# A minibinder against a Roadblock/LAMTOR2 domain

The target was a Roadblock/LAMTOR2 domain-containing protein from Trueperaceae, possibly a single domain of it. Its site combined nonpolar side chains from strands and helices, acidic loops, and exposed backbone.

Target sequence: MEDLDRLLGFLVDNVDGALSAAVGAMDGLLIAQYPSQGHDLSMMTAEKTKVISYVRQIYNGVLAGGELSEVVVVASHLIGYTRLLSDELFCLVVMNPAGNIGKARLYSEQVSVRILEVLA

Starting binder, 65 residues: NTRRNMVLFHAQRAERRLKRAGDKDSEKYKKMQEGYDILQAILDSGEADSEESKELYAKAKALQN

In silico complex, binder last:
């Protein structure tokens, strides 16, 4: 049986520049992270819910842009790739500035189905 | 612990759905309450990773649908 830890490990191992990955719930709960012994992603997960909620309100609520699929934040020392898995769940990939956003998108799409099968 | 957090996710979701439910006498509501009680018992046991808890988790998920 596949588990979340192995799916997140796949993301980190196959996305160039990836440092860590997580599955979070929109109520702020960190469900899983990889590496499990690495930097604790609980606070980042909780704060990402605020970012997701705000962007969702703009695109779905104000701009009629439809359902939010992903949020990408690029800063000088860190890239955050976030994929919405459902109304309640998201996946986060944390990358160094040279990280491959295209691979983050590709592989998060691949594992998202499996993550939902485990959780939903 | 990932499995504990999966149980917690479903317990919290079930709790929210129970609070919002319109017909609290329905069979659907009763099944959801049963599922919630199972999830809470797993959390109270402290042993989400046991084979017994994995079976109970699957049962609770089925009741949530």
């Amino acid at each position: 049986m596949e588990d979340l830890d192995r799916l997140l490990g796949f993301l980190v191992d196959n996305v160039d520049g990836a440092l860590s990955a997580a599955v979070g719930a929109m109520d702020g709960l960190l469900i899983a992270q990889y590496p499990s012994q690495g930097h604790d992603l609980s606070m980042m997960t909780a704060e990402k819910t605020k970012v997701i909620s705000y962007v969702r309100q703009i695109y779905n609520g104000v701009l009629a842009g439809g359902e939010l699929s992903e949020v990408v934040v690029v800063a000088s020392h860190l890239i955050g790739y976030t994929r919405l898995l459902s109304d309640e769940l998201f996946c986060l990939v944390v990358m160094n500035p040279a990280g491959n956003i295209g691979k983050a998108r590709l592989y998060s799409e691949q594992v998202s189905v499996r993550i939902l099968e485990v959780l939903a | 612990n990932t499995r504990r957090n999966m149980v917690l996710f479903h317990a919290q979701r079930a709790e929210r759905r129970l609070k919002r439910a319109g017909d609290k006498d329905s069979e659907k509501y009763k099944k959801m309450q049963e599922g919630y009680d199972i999830l809470q018992a797993i959390l109270d046991s402290g042993e989400a990773d046991s084979e017994e808890s994995k079976e109970l988790y699957a049962k609770a998920k089925a009741l949530q649908n």

All structures and binding effects described here were computed, with no experimental measurement.

The binder lay against the site mainly through helix 1, while helix 3 reached the end of the target chain. Each step made one change to the template, meaning the best design so far, and only improvements were carried forward.

## Helix 1 and a binder loop

Step 1 made R16H in helix 1, where Arg16 formed salt bridges with the target's loop residues Asp27 and Glu88. Taken on its own, R16H was predicted to disfavor binding. His16 had no steady contact, although binder His10 now leaned on target Leu119. Histidine, shorter and mostly neutral, probably could not replace arginine's reach and charge.

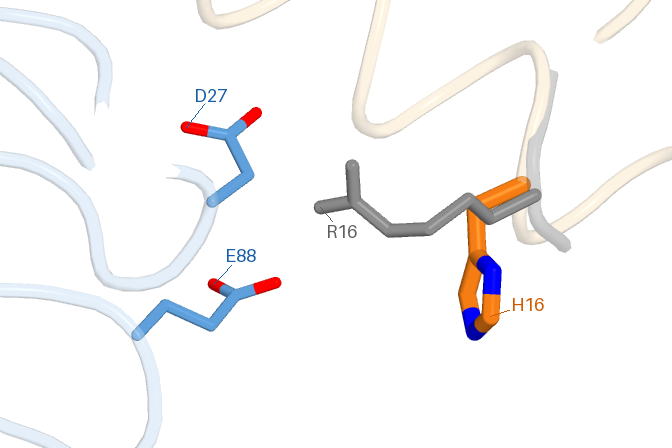
R16H beside target Asp27 and Glu88, with the old side chain gray, the new one orange and target residues blue. Each close-up shows one of several predicted models, with close polar atoms joined by dashes; the text counts only contacts that most of the models share.

Step 2, M6S, replaced a helix 1 methionine nestled against target Leu4, Val118 and Leu119. In its presence, modelled binding was greatly diminished. The binder could no longer be placed with confidence, so the new contacts were unknown. A small, polar serine presumably left this nonpolar patch unfilled.

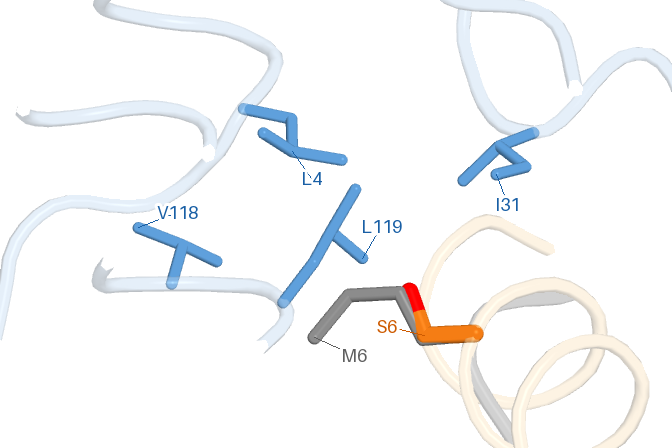
M6S with target Leu4, Ile31, Val118 and Leu119.

Step 3 made D25S in a binder loop, where Asp25 had no lasting contact with the target. The predicted effect on binding was about neutral, and the template stayed as it was. Ser25 also made no steady contact, as expected of a position away from the interface.

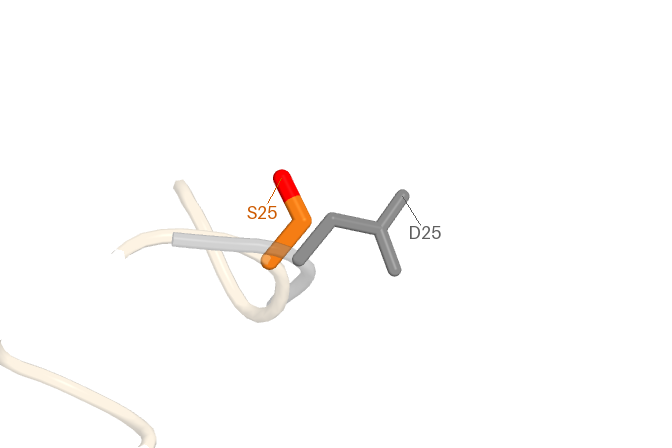
D25S, with no target residue near enough to draw.

Step 4 evaluated N5L in helix 1. Asn5 hydrogen-bonded to the backbone of target Leu30 and Ile31 and rested against Ile31. The result was predicted to be a far looser binder than the template. No reliable arrangement of the complex emerged. Leucine is similar in size but lacks the amide, which suggested that the hydrogen bonds mattered.

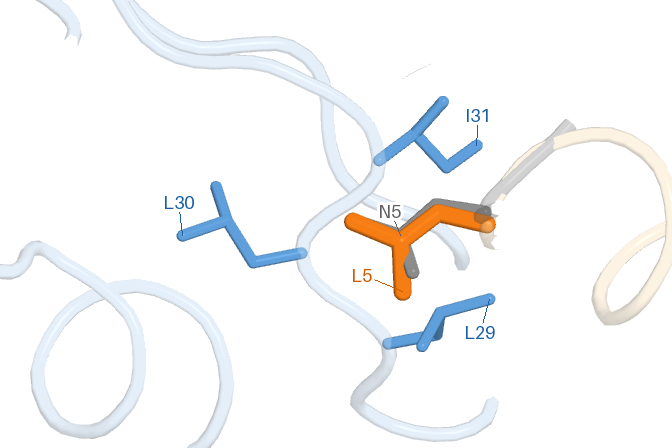
N5L with target Leu29, Leu30 and Ile31.

Step 5 made H10N in helix 1, where His10 hydrogen-bonded to the backbone of target Leu119. The mutation boosted predicted affinity, and this design became the template. Asn10 kept that bond. Binder Arg13 and Tyr57 gained hydrogen bonds to the backbone of target Ala120 and Val118, respectively, and binder Thr2 settled against target Asp5. The compact amide may have let the binder sit more snugly against the end of the target chain.

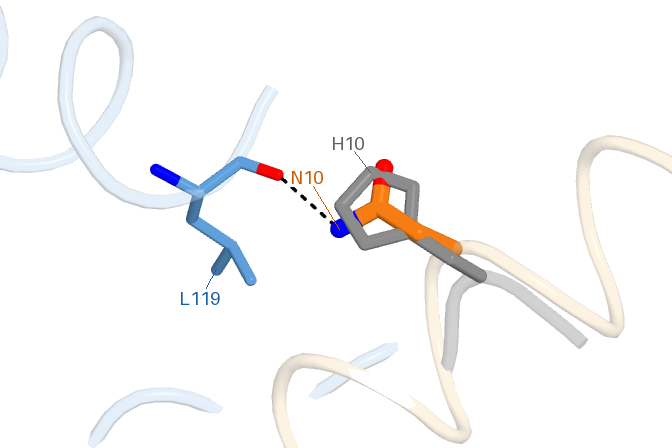
H10N beside target Leu119.

## The nonpolar patch and its neighboring backbone

Step 6, M6I, returned to the methionine touching target Leu4, Val118 and Leu119. Applied to the new template, it yielded a much looser binder in the prediction. Ile6 reached the leucines but not Val118. Binder Asn10 lost its backbone bond, and binder Thr2 and Phe9 drew away from target Ala32 and Glu88, respectively. Together with M6S, this suggested that the patch needed methionine's length and flexibility as well as its nonpolar character.

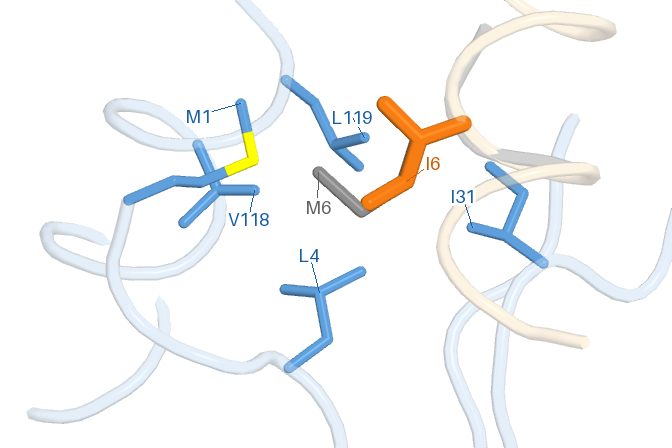
M6I with target Met1, Leu4, Ile31, Val118 and Leu119.

Step 7 made F9S in the middle of helix 1, where Phe9 sat among target Ala25, Ile31, Glu88, Leu89 and Leu119. By itself, F9S was computed to disfavor binding strongly. The binder's placement became uncertain, probably because serine could not cover the largely nonpolar surface under the ring.

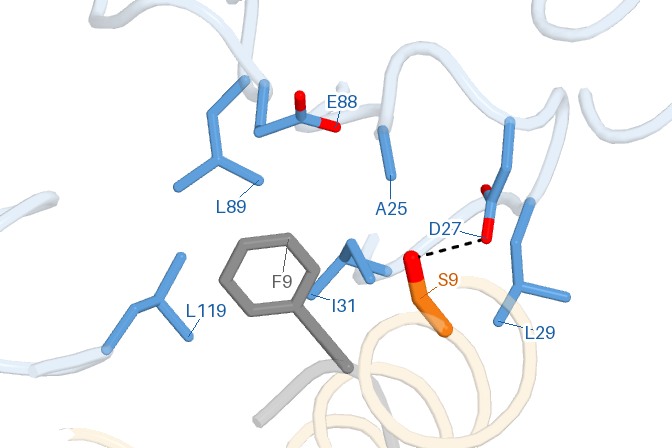
F9S among target residues including Ala25, Ile31, Glu88, Leu89 and Leu119.

Step 8, N10D, changed the asparagine that bonded to the backbone of target Leu119. With aspartate present, predicted binding was sharply diminished. Asp10 only grazed Leu119. Binder Tyr57 lost its bonds to the backbone of target Val118 and Leu119, and binder Thr2 eased off target Asp5, although binder Arg13 picked up a bond to Leu119. A charged aspartate cannot donate a hydrogen bond, so it was probably a poor partner for a backbone carbonyl.

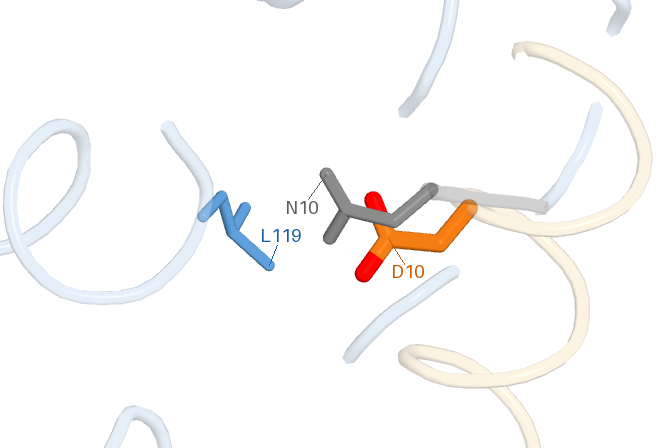
N10D beside target Leu119.

Step 9 made F9V, again replacing the ring that spanned target Ala25, Ile31, Glu88, Leu89 and Leu119. The computed effect on binding was strongly negative. No trustworthy model of the complex resulted. Valine is nonpolar, but it was probably too short to fill the space.

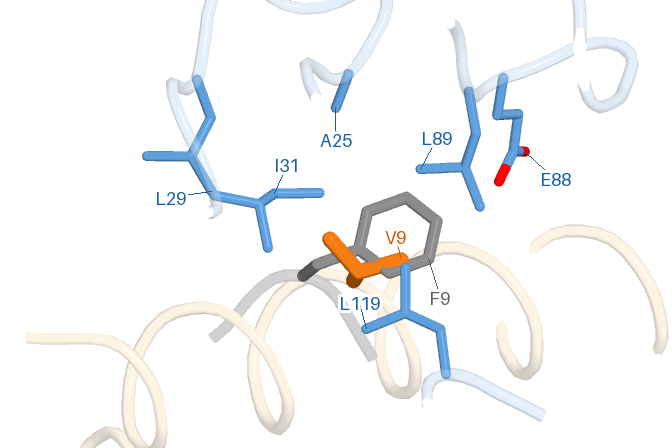
F9V with target Ala25, Leu29, Ile31, Glu88, Leu89 and Leu119.

Step 10 tested T2A at the start of helix 1. Thr2 touched target Leu4, Asp5 and Ala32 and hydrogen-bonded to Asp5. The resulting design was predicted to bind far more loosely than the template. Ala2 retained only the contact with Ala32. Binder Asn5 met target Leu29 but lost its bond to Ile31, and binder Tyr57 lost its bond to target Leu119. Threonine's hydroxyl and extra bulk may together have held this end of the helix in place.

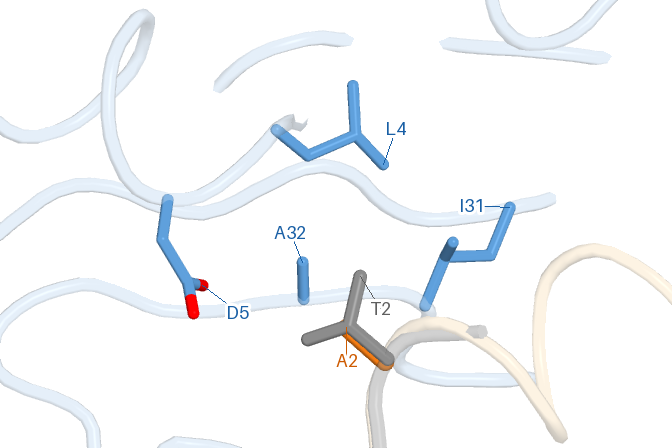
T2A with target Leu4, Asp5, Ile31 and Ala32.

Step 11, N5W, revisited the asparagine bonded to the backbone of target Leu30 and Ile31. The mutation severely compromised predicted affinity. As with leucine, the binder found no dependable position. Tryptophan can donate a hydrogen bond, but its bulky ring probably could not mimic a small amide that both donates and accepts.

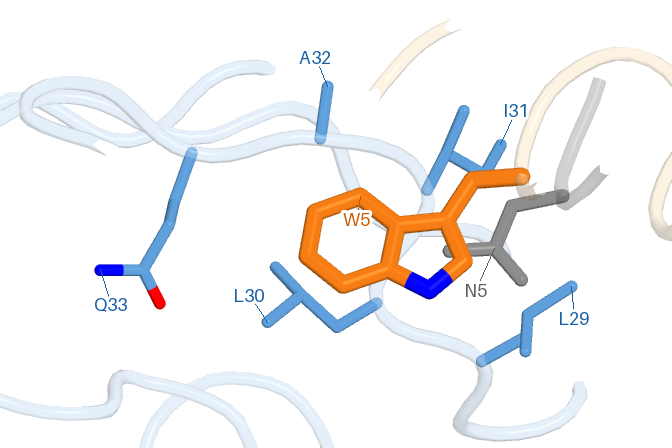
N5W with target Leu29, Leu30, Ile31, Ala32 and Gln33.

## From the acidic loops to the end of the target chain

Step 12 made R13K in helix 1, where Arg13 lay against target Glu88 and hydrogen-bonded to the backbone of Ala120. Applied to the template, R13K yielded a looser predicted binder. Lys13 stayed against Glu88 and formed a salt bridge with it, but lacked the bond to Ala120. Positive charge alone seemed insufficient, perhaps because arginine's longer, broader side chain could also reach the end of the target chain.

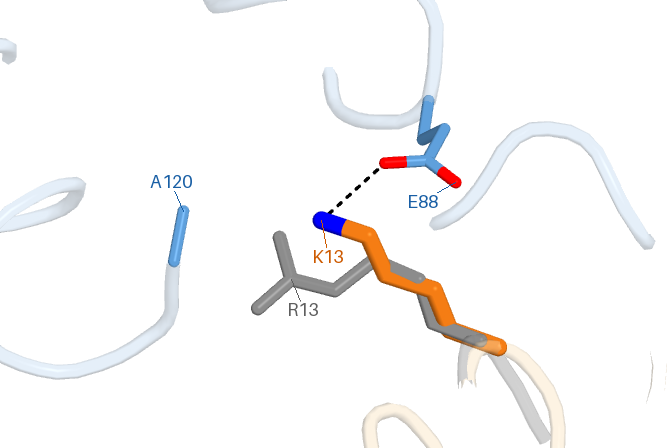
R13K with target Glu88 and Ala120.

Step 13 made Y57E in helix 3, where Tyr57 hydrogen-bonded to the backbone of target Val118 and Leu119. Taken alone, Y57E was predicted to disfavor binding heavily. Glu57 made no steady contact, plausibly because it is shorter and lacks tyrosine's hydroxyl donor. Helix 1 was affected too: Arg13 gained a bond to target Leu119, but Asn5 lost its bond to target Ile31, and Thr2 and Phe9 parted from target Ala32 and Glu88, respectively.

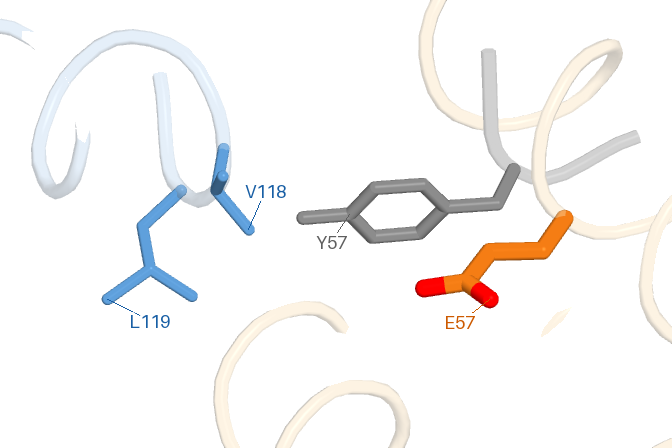
Y57E with target Val118 and Leu119.

Step 14, F9L, put leucine in place of the ring contacting target Ala25, Ile31, Glu88, Leu89 and Leu119. In its presence, computed binding was greatly diminished. Leu9 reached only Ile31 and Leu119. Binder Met6 left target Leu4, binder Asn10 lost its backbone bond, and binder Arg13 switched its bond from target Ala120 to Leu119. Serine, valine and leucine thus all pointed to a need for phenylalanine's broad, flat surface.

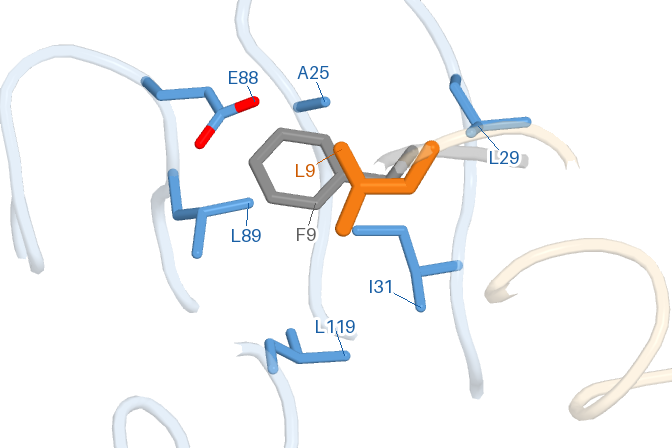
F9L with target Ala25, Leu29, Ile31, Glu88, Leu89 and Leu119.

Step 15 made R13H, changing the arginine that touched target Glu88 and bonded to the backbone of Ala120. Its predicted effect on binding was negative. His13 hydrogen-bonded to Glu88 but, like lysine, did not engage Ala120, which again suggested that reach mattered.

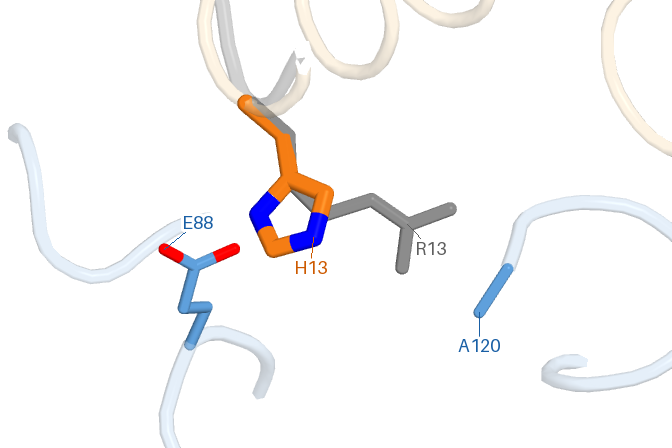
R13H with target Glu88 and Ala120.

Step 16 evaluated Q12R in helix 1, where Gln12 only brushed target Asp27. The result was predicted to be a tighter binder than the template and replaced it. Arg12 formed a salt bridge with Asp27, and binder Asn5 gained contact with target Leu29. Pairing opposite charges at a little-used position was the likely benefit. Binder Arg13 lost its hydrogen bond to target Ala120 while still resting against that residue, so the bond itself was apparently dispensable.

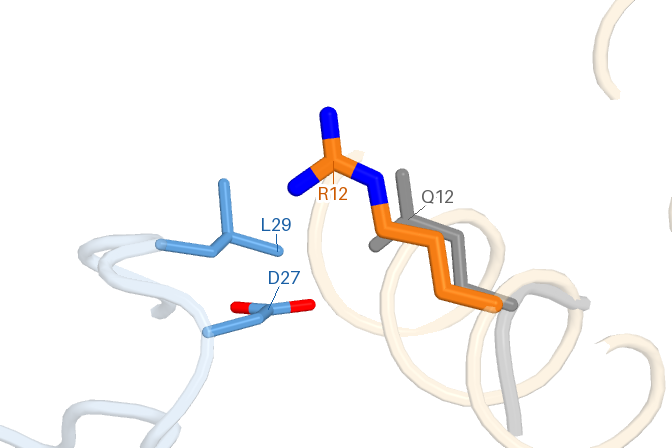
Q12R with target Asp27 and Leu29.

## The interface as a whole

The best design carried H10N and Q12R. It was predicted to bind far better than the starting binder, and its interface was modelled with confidence.

Final sequence: NTRRNMVLFNARRAERRLKRAGDKDSEKYKKMQEGYDILQAILDSGEADSEESKELYAKAKALQN

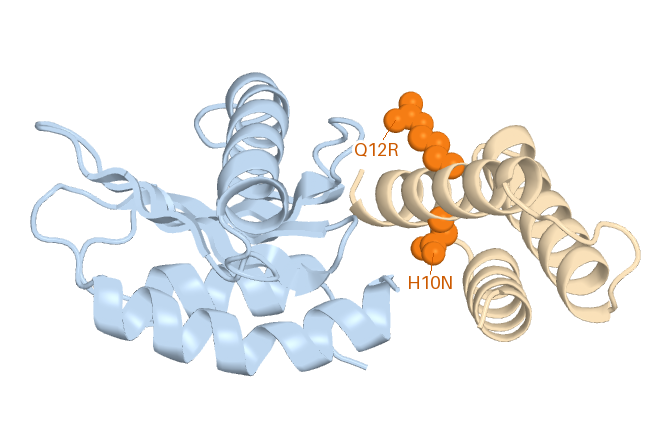
The final complex, with the target pale blue, the binder pale orange and the side chains from H10N and Q12R as orange spheres.

The predictions favored a nonpolar center with closely matched shapes: a broad aromatic ring at binder position 9, over target Ala25, Ile31, Leu89 and Leu119, and a long, flexible methionine at position 6. Smaller or branched replacements fared badly even when nonpolar.

Around that center, they favored well-placed hydrogen bonds. Binder Thr2 paired with target Asp5, while the small amides of binder Asn5 and Asn10 and the hydroxyl of Tyr57 suited the target's exposed backbone. Binder Leu8 touched target Leu29, and binder Lys61 and Asn65 bonded to backbone at the end of the target chain, but these positions were never varied.

Facing target Asp27 and Glu88, the predictions favored arginine at binder positions 12, 13 and 16. They argued against shortening the arginines at 13 and 16, trimming position 2 to alanine, putting a hydrophobic side chain at 5, or pointing an acidic one toward the target's backbone from 10 or 57.